Q: Which surface of its target does this nanobody cover? The target is the plasmid maintenance system antidote protein VapI, from Micrococcales.

Target sequence: MPNRNGSTLLDRTVAGEVRAEIARHRDVSVSHIAEALDIRRATLSARLNGHVPFSPSLLSDVAQLLGTSASALTARAEALIANSDRASA

Starting nanobody: QVKLQESGGGLVQPGESLTLSCAVSVRISRFKMYGWYRQAPGKQREMVASIFKSGSSLYLDSVKGRFTVSRDNTKNTVKLQMNSLKPEDTAIYYCNAIETEDGSLVFYWGQGTQVTVSS

Structure prediction before any mutation:
Amino acid sequence: MPNRNGSTLLDRTVAGEVRAEIARHRDVSVSHIAEALDIRRATLSARLNGHVPFSPSLLSDVAQLLGTSASALTARAEALIANSDRASA
Amino acid sequence: QVKLQESGGGLVQPGESLTLSCAVSVRISRFKMYGWYRQAPGKQREMVASIFKSGSSLYLDSVKGRFTVSRDNTKNTVKLQMNSLKPEDTAIYYCNAIETEDGSLVFYWGQGTQVTVSS
Repeated sequence: MPNRNGSTLLDRTVAGEVRAEIARHRDVSVSHIAEALDIRRATLSARLNGHVPFSPSLLSDVAQLLGTSASALTARAEALIANSDRASA
Repeated sequence: QVKLQESGGGLVQPGESLTLSCAVSVRISRFKMYGWYRQAPGKQREMVASIFKSGSSLYLDSVKGRFTVSRDNTKNTVKLQMNSLKPEDTAIYYCNAIETEDGSLVFYWGQGTQVTVSS
């Protein structure tokens, strides 16, 4: 059983950026994306909520369905972390 | 063999409308998701609009409210209605179909149709 600290800050921030990207699309739900990927909704939800990290392949697949890329979403997440670090210094 | 054929492109003035069509060589229900992408010279291909089997749609922010993607199951086509066209919409527009094969996404692409909005 993974402990509650199994996801890193980066993993959770990436999940947040994926959630934000989905939210930009008014009529698109987690269920639509899960169906298009042939995975269970619960599997996708666990990644979106930050309980389990996205694998690189799943992140890439979700990003592509949303019209973006895993690299773009990861870069957004890293920028958010870098800005938070500057604010704390 | 899956074939996608776009039509309806052309030269228009700013503010005018165009309807793009994509004829699908297999039953349209074959794929869970279809999309319209565009590529302007010197730029990367970008998603413009996509439609799930349910009819729910995704849009690039700059086209929201102006473009509408739809599918016509009886005519086996995917359409993009483009209203209030702007010079920055000038690009080659590609239809695609998306499926999962062996746990990976597979994209099937058309050959593209040119849309030019005069400046």

A: It covers a mostly helical surface of VapI, where Val28, Ile33, Ala36, Leu37, Leu65 and Leu66 form a nonpolar patch alongside polar residues such as Arg24, His25, His32, Asp38, Asp61 and Gln64. The structures and effects described here all come from prediction, and none is measured. Numbering is sequential along each chain and follows no antibody scheme.

Q: What does L58Q do in the binder's CDR2?

A: Predicted affinity is much lower than for the starting design. Binder Leu58 rests against target His25, Val28 and Leu66, whereas the glutamine variant cannot be placed reliably. A long polar side chain may suit this largely nonpolar spot poorly. The starting design remains the incumbent, the best so far, on which the next variant is built.

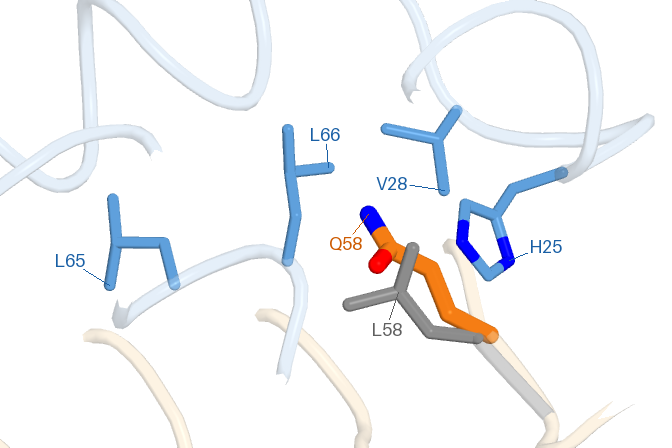
L58Q is overlaid on the earlier pose, with the old side chain gray, the new one orange and target His25, Val28, Leu65 and Leu66 blue. Throughout, dashed lines are the polar contacts of just the one model drawn; the text goes by what most predictions agree on, which may be fewer bonds.

Q: And L58R at the same position?

A: It comes out far behind in the prediction and is dropped. No dependable pose emerges, so the cost of burying a large charged group in leucine's place is only a possible explanation.

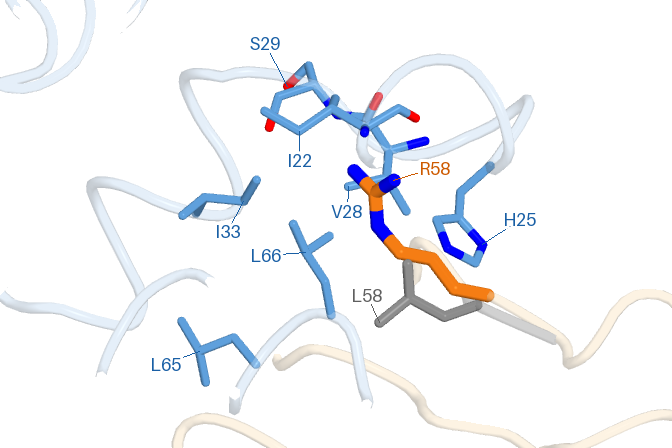
L58R is overlaid on the earlier pose, among target residues including His25, Val28, Leu65 and Leu66.

Q: How does S56Q fare, also in CDR2?

A: It is expected to reduce affinity, so serine stays. Binder Ser56 lies against target Asp27 and hydrogen-bonds to its backbone and to target His32. Glutamine engages only His32. Elsewhere, binder Phe52 loses target Ile33, binder Leu58 loses target Leu66, and the salt bridge from binder Asp61 to target Arg24 breaks. The longer side chain may push its neighbors out of place.

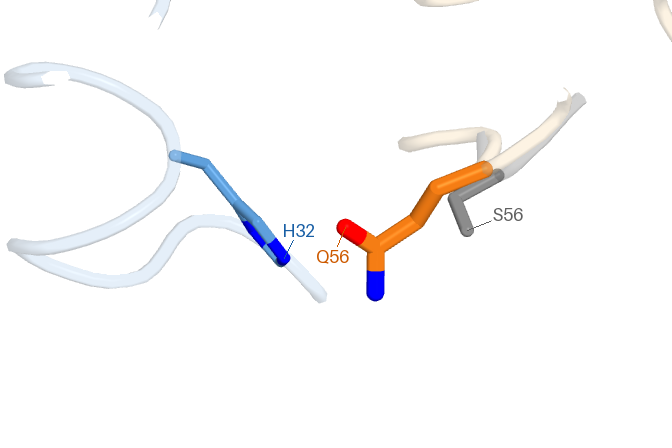
S56Q appears beside target His32, with the old binder overlaid on the new pose.

Q: What about T100K in CDR3?

A: Predicted affinity is higher, and this variant becomes the incumbent. Binder Thr100 hydrogen-bonds to the backbone of target Ala36. Lysine instead bonds to the backbone of target Leu37, leans on that residue and forms a salt bridge with target Asp61. Its reach and positive charge plausibly help. Binder Met47 also gains target Leu66, while binder Ile98 loses target Leu65.

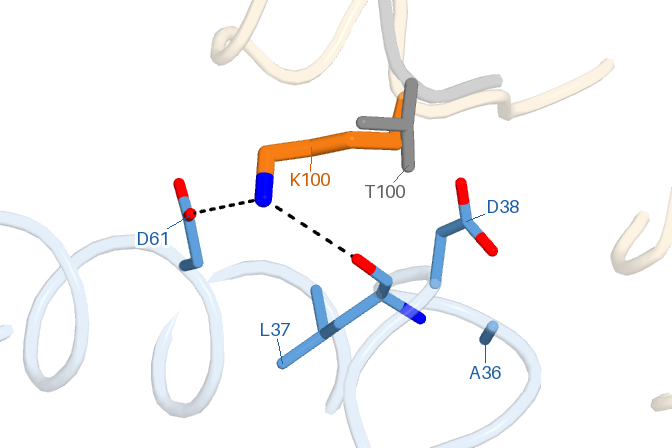
T100K is shown with target Ala36, Leu37, Asp38 and Asp61.

Q: With that lysine in place, what does L58Q do?

A: It is again computed to be strongly unfavorable and is discarded. Leucine's contacts with target His25, Val28 and Leu66 give way to an uncertain pose, so the CDR3 mutation does not compensate.

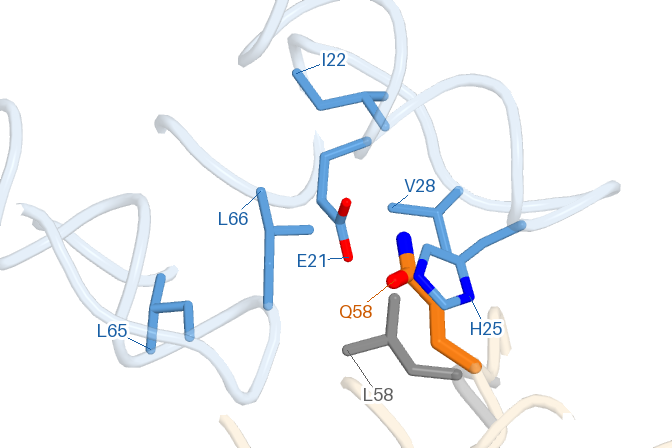
L58Q is superimposed on the earlier pose near target residues including His25, Val28, Leu65 and Leu66.

Q: What happens with M33L in CDR1?

A: It comes out behind in the prediction, and methionine stays. Both side chains touch target Leu65. Binder Lys100 gains contact with target Asp38, while binder Leu58 loses target Leu66. Branched leucine may fit less easily than flexible methionine, but the contacts give no clear cause.

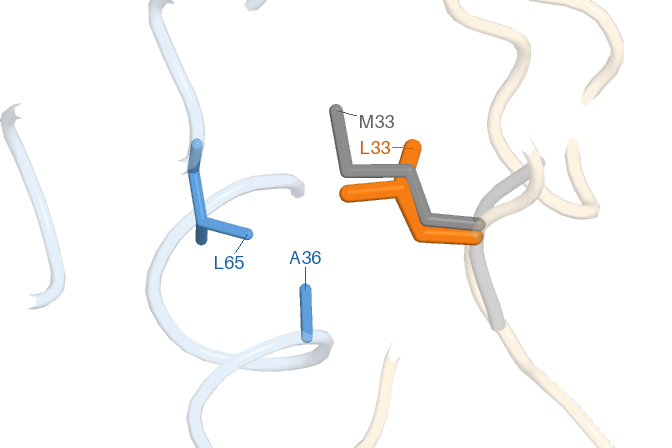
M33L is shown with target Ala36 and Leu65.

Q: And K32R next door?

A: Predicted affinity is lower, so lysine is retained. Like binder Lys32, arginine forms a salt bridge with target Asp38, touches Ala36 and hydrogen-bonds to the backbone of Glu35, though it no longer packs against Glu35. That small difference explains little, but positive charge alone appears insufficient.

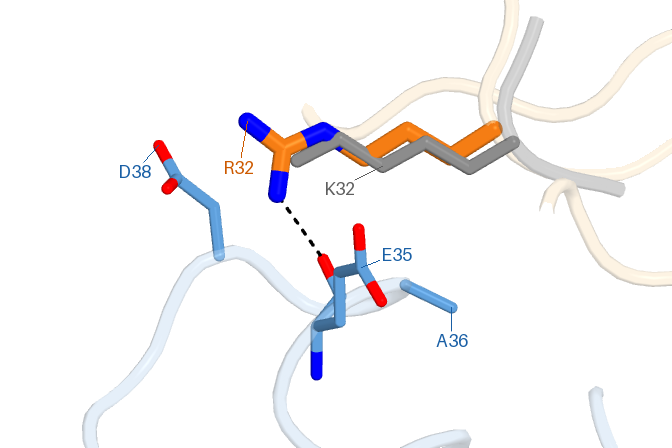
K32R is drawn alongside target Glu35, Ala36 and Asp38.

Q: What is the effect of L105F in CDR3?

A: It is expected to reduce affinity sharply and is not kept. Binder Leu105 nestles among target Asp61, Gln64 and Leu65, and with phenylalanine the complex has no trustworthy arrangement. The rigid ring may be too bulky for that space.

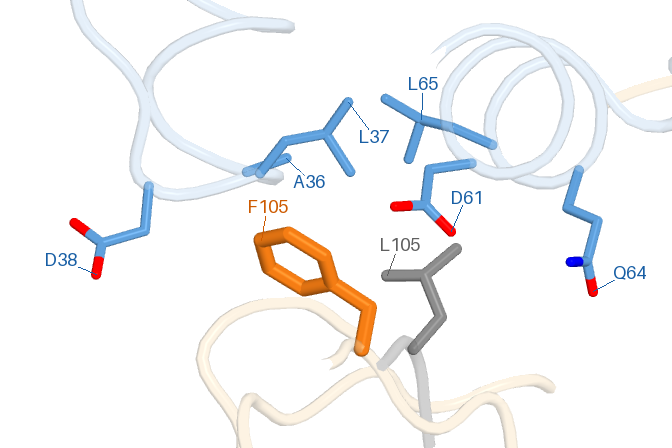
L105F is shown among target residues including Leu37, Asp61, Gln64 and Leu65.

Q: How about F107S, further along that loop?

A: It comes out ahead in the prediction and joins T100K in the incumbent. Binder Phe107 lies against target Gln64, whereas serine hydrogen-bonds to it, and binder Ile98 now reaches target Gln64 and Leu65. A small hydroxyl may suit the amide better and leave room for its neighbor. The gain comes despite losses: binder Lys32's bond to the target Glu35 backbone, binder Met47's contact with target Leu66, and binder Lys100's salt bridge to target Asp61.

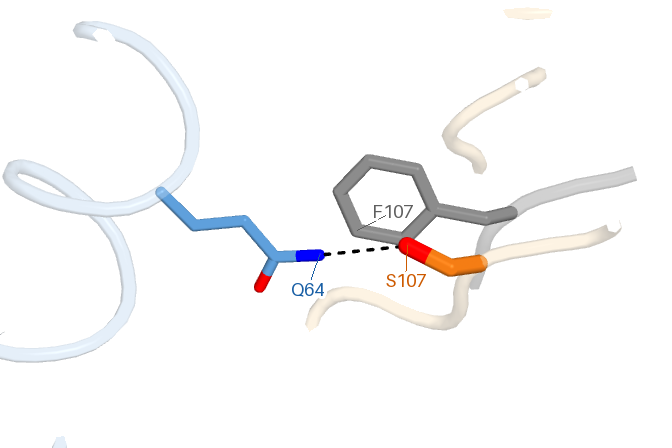
F107S is shown next to target Gln64.

Q: What does F52L do in CDR2?

A: It is computed to be strongly unfavorable, so phenylalanine stays. Binder Phe52 spans target Val28, His32, Ile33 and Ala36. Leucine keeps His32 and Ala36 and adds Glu35, but gives up Val28 and Ile33. The pose shifts, bringing binder framework residues Tyr37 and Glu46 onto the target while binder Lys32, Met47 and Ser56 lose contacts. The broad ring probably anchors the nanobody on the nonpolar patch.

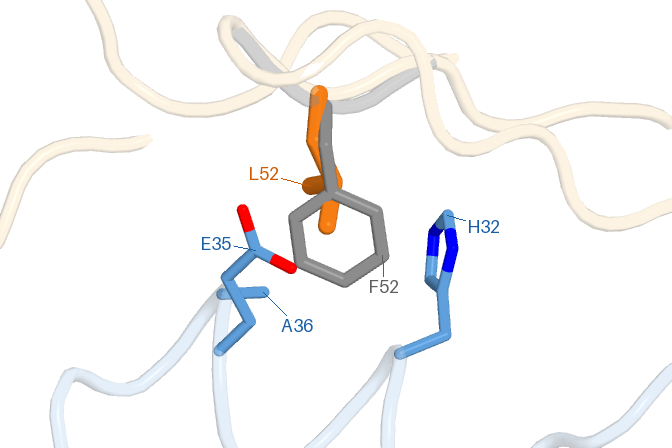
F52L appears with target His32, Glu35 and Ala36, with the old binder overlaid on the new pose.

Q: And S57T?

A: Predicted affinity is about the same, and the incumbent stands. Serine and threonine both only graze target Asp27 and Val28, so the extra methyl group seems to have little to act on.

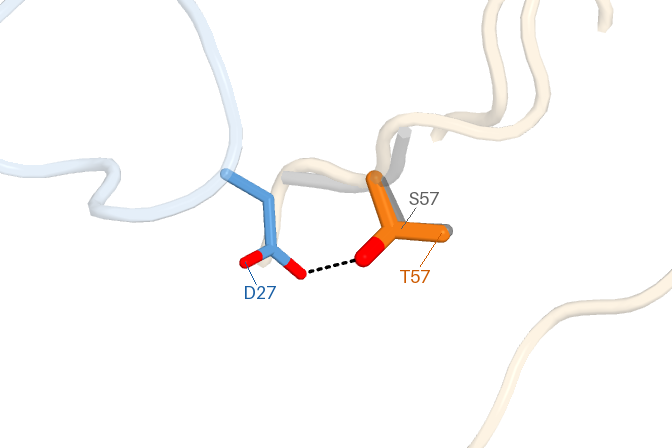
S57T is drawn near target Asp27.

Q: How does L58R fare on the current incumbent?

A: It comes out far behind in the prediction and is dropped. This time there is a pose to inspect. Arginine retains leucine's contacts with target His25, Val28 and Leu66, and adds hydrogen bonds to His25 and the backbones of Leu65 and Leu66. Binder Ser56 loses its packing against target Asp27, and binder Ile98 loses target Leu65. The new bonds may not repay the cost of stripping water from a charged group.

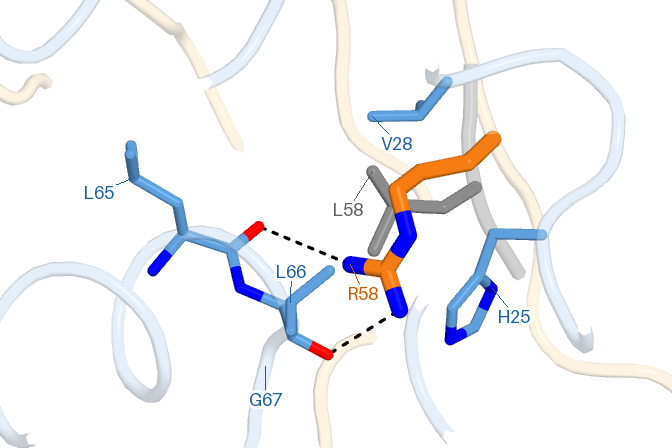
L58R is shown with target His25, Val28, Leu65, Leu66 and Gly67.

Q: What about K32N?

A: Predicted affinity is much lower, and lysine stays. Asparagine still touches target Ala36 but, being short and neutral, cannot replace the salt bridge to target Asp38. That pairing probably matters, although the arginine variant suggests that side-chain shape matters too.

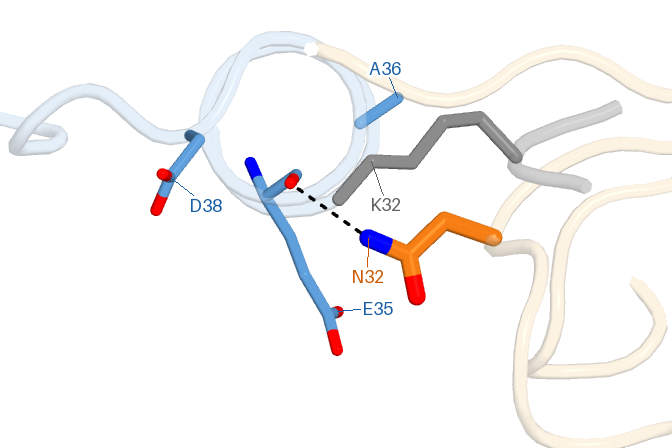
K32N is shown beside target Glu35, Ala36 and Asp38.

Q: What does L58I change?

A: It comes out roughly level in the prediction and is not adopted. Isoleucine meets target His25, Val28 and Leu66 just as leucine does, consistent with their similar size and chemistry. Binder Met47 gains target Leu66, and binder Ile98 loses target Gln64.

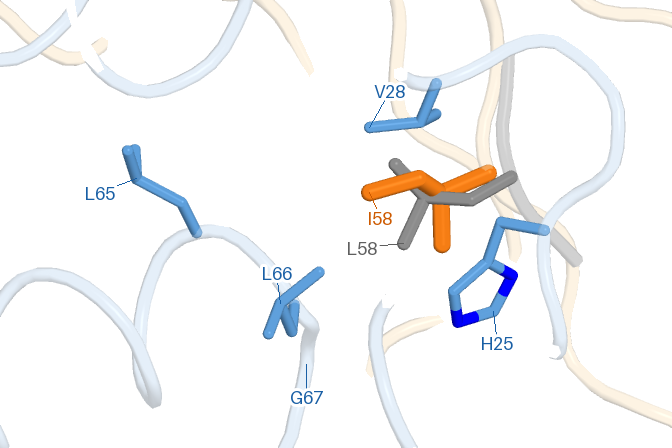
L58I is drawn with target His25, Val28, Leu65, Leu66 and Gly67.

Q: And I98M in CDR3?

A: It is computed to be about neutral, leaving the incumbent in place. Binder Ile98 touches target Gln64 and Leu65, while methionine touches only Gln64. Binder Leu105 gains a backbone hydrogen bond with target Asp61 as binder Ser107 loses its bond to target Gln64, and these changes may offset each other.

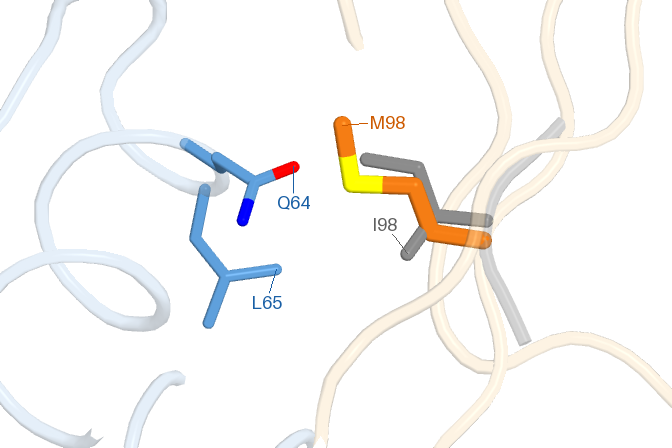
I98M is shown with target Gln64 and Leu65.

Q: What happens with S56A?

A: It is expected to enhance affinity and enters the incumbent alongside T100K and F107S. Alanine gives up serine's hydrogen bonds to target His32 and the Asp27 backbone, and simply rests against both residues. Those bonds may be worth little more than the ones serine could make with water. Together with the glutamine result, this suggests that compact fit matters most here.

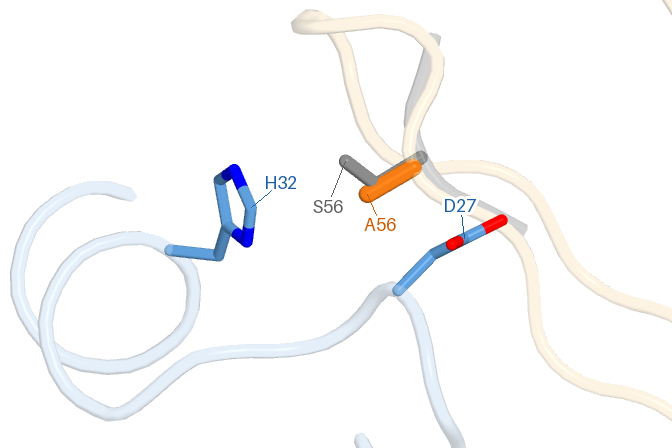
S56A appears with target Asp27 and His32.

Q: How does L105Q fare?

A: Predicted affinity is far lower, so leucine is kept. Binder Leu105 contacts target Leu37, Asp61, Gln64 and Leu65. Glutamine hydrogen-bonds to target Gln64 and the Asp61 backbone but abandons both target leucines. Binder Lys100 regains its salt bridge to target Asp61 and loses its bond to the target Leu37 backbone. The added polar contacts apparently cannot replace nonpolar packing.

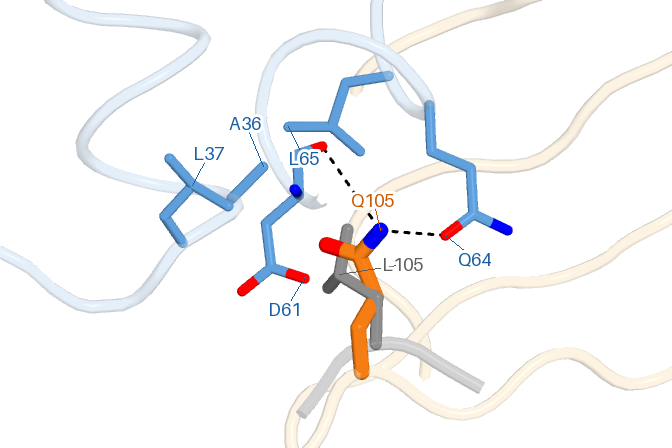
L105Q is shown with target Ala36, Leu37, Asp61, Gln64 and Leu65.

Q: And L58S?

A: It is expected to leave affinity about unchanged, and the incumbent stands. Serine touches and hydrogen-bonds to target His25 but lacks leucine's contacts with target Val28 and Leu66. Binder Tyr37 and Met47 pick up target Gly67 and Leu66, respectively, perhaps compensating. Meanwhile binder Ser54, Ala56 and Asp61 lose interactions, so the contacts do not fully explain the tie. Position 58 evidently need not be nonpolar, at least in this background.

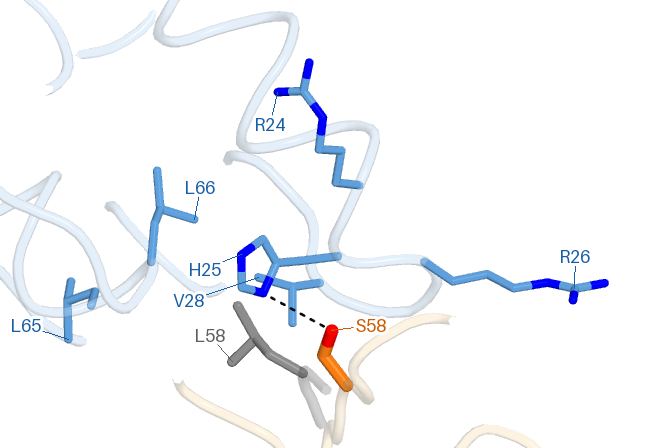
L58S is drawn among target residues including His25, Val28, Leu65 and Leu66.

Q: Which design is best overall?

A: T100K+F107S+S56A comes out far ahead of the starting design in the prediction, with a confidently modelled interface.

Final nanobody: QVKLQESGGGLVQPGESLTLSCAVSVRISRFKMYGWYRQAPGKQREMVASIFKSGASLYLDSVKGRFTVSRDNTKNTVKLQMNSLKPEDTAIYYCNAIEKEDGSLVSYWGQGTQVTVSS

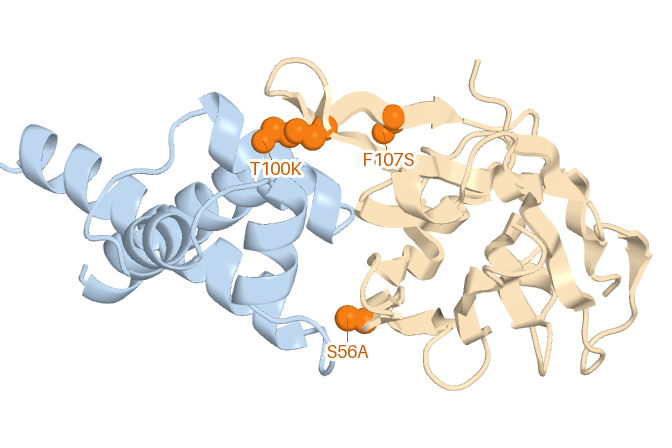
The whole final complex shows the target in pale blue and the binder in pale orange, with the side chains of T100K+F107S+S56A as orange spheres.

Q: What does this target want from a binder?

A: The predictions favor a nonpolar core built on binder Phe52, whose ring covers target Val28, His32, Ile33 and Ala36, and binder Leu105, which reaches target Leu37 and Leu65. Beside that core, they favor binder Lys32 opposite target Asp38, and methionine over leucine at binder position 33.

They also prefer small alanine at binder position 56, lysine at 100 reaching the target Leu37 backbone, and serine at 107 bonding to target Gln64. The Lys100 salt bridge is absent from the final design, so it seems dispensable. Binder position 58 accepts leucine, isoleucine or serine, while 57 and 98 tolerate the conservative mutations tried.

On the binder, the predictions argue against glutamine or arginine at 58, glutamine at 56, leucine at 52, arginine or asparagine at 32, and phenylalanine or glutamine at 105. On this surface, a side chain that fits appears to count for more than extra hydrogen bonds.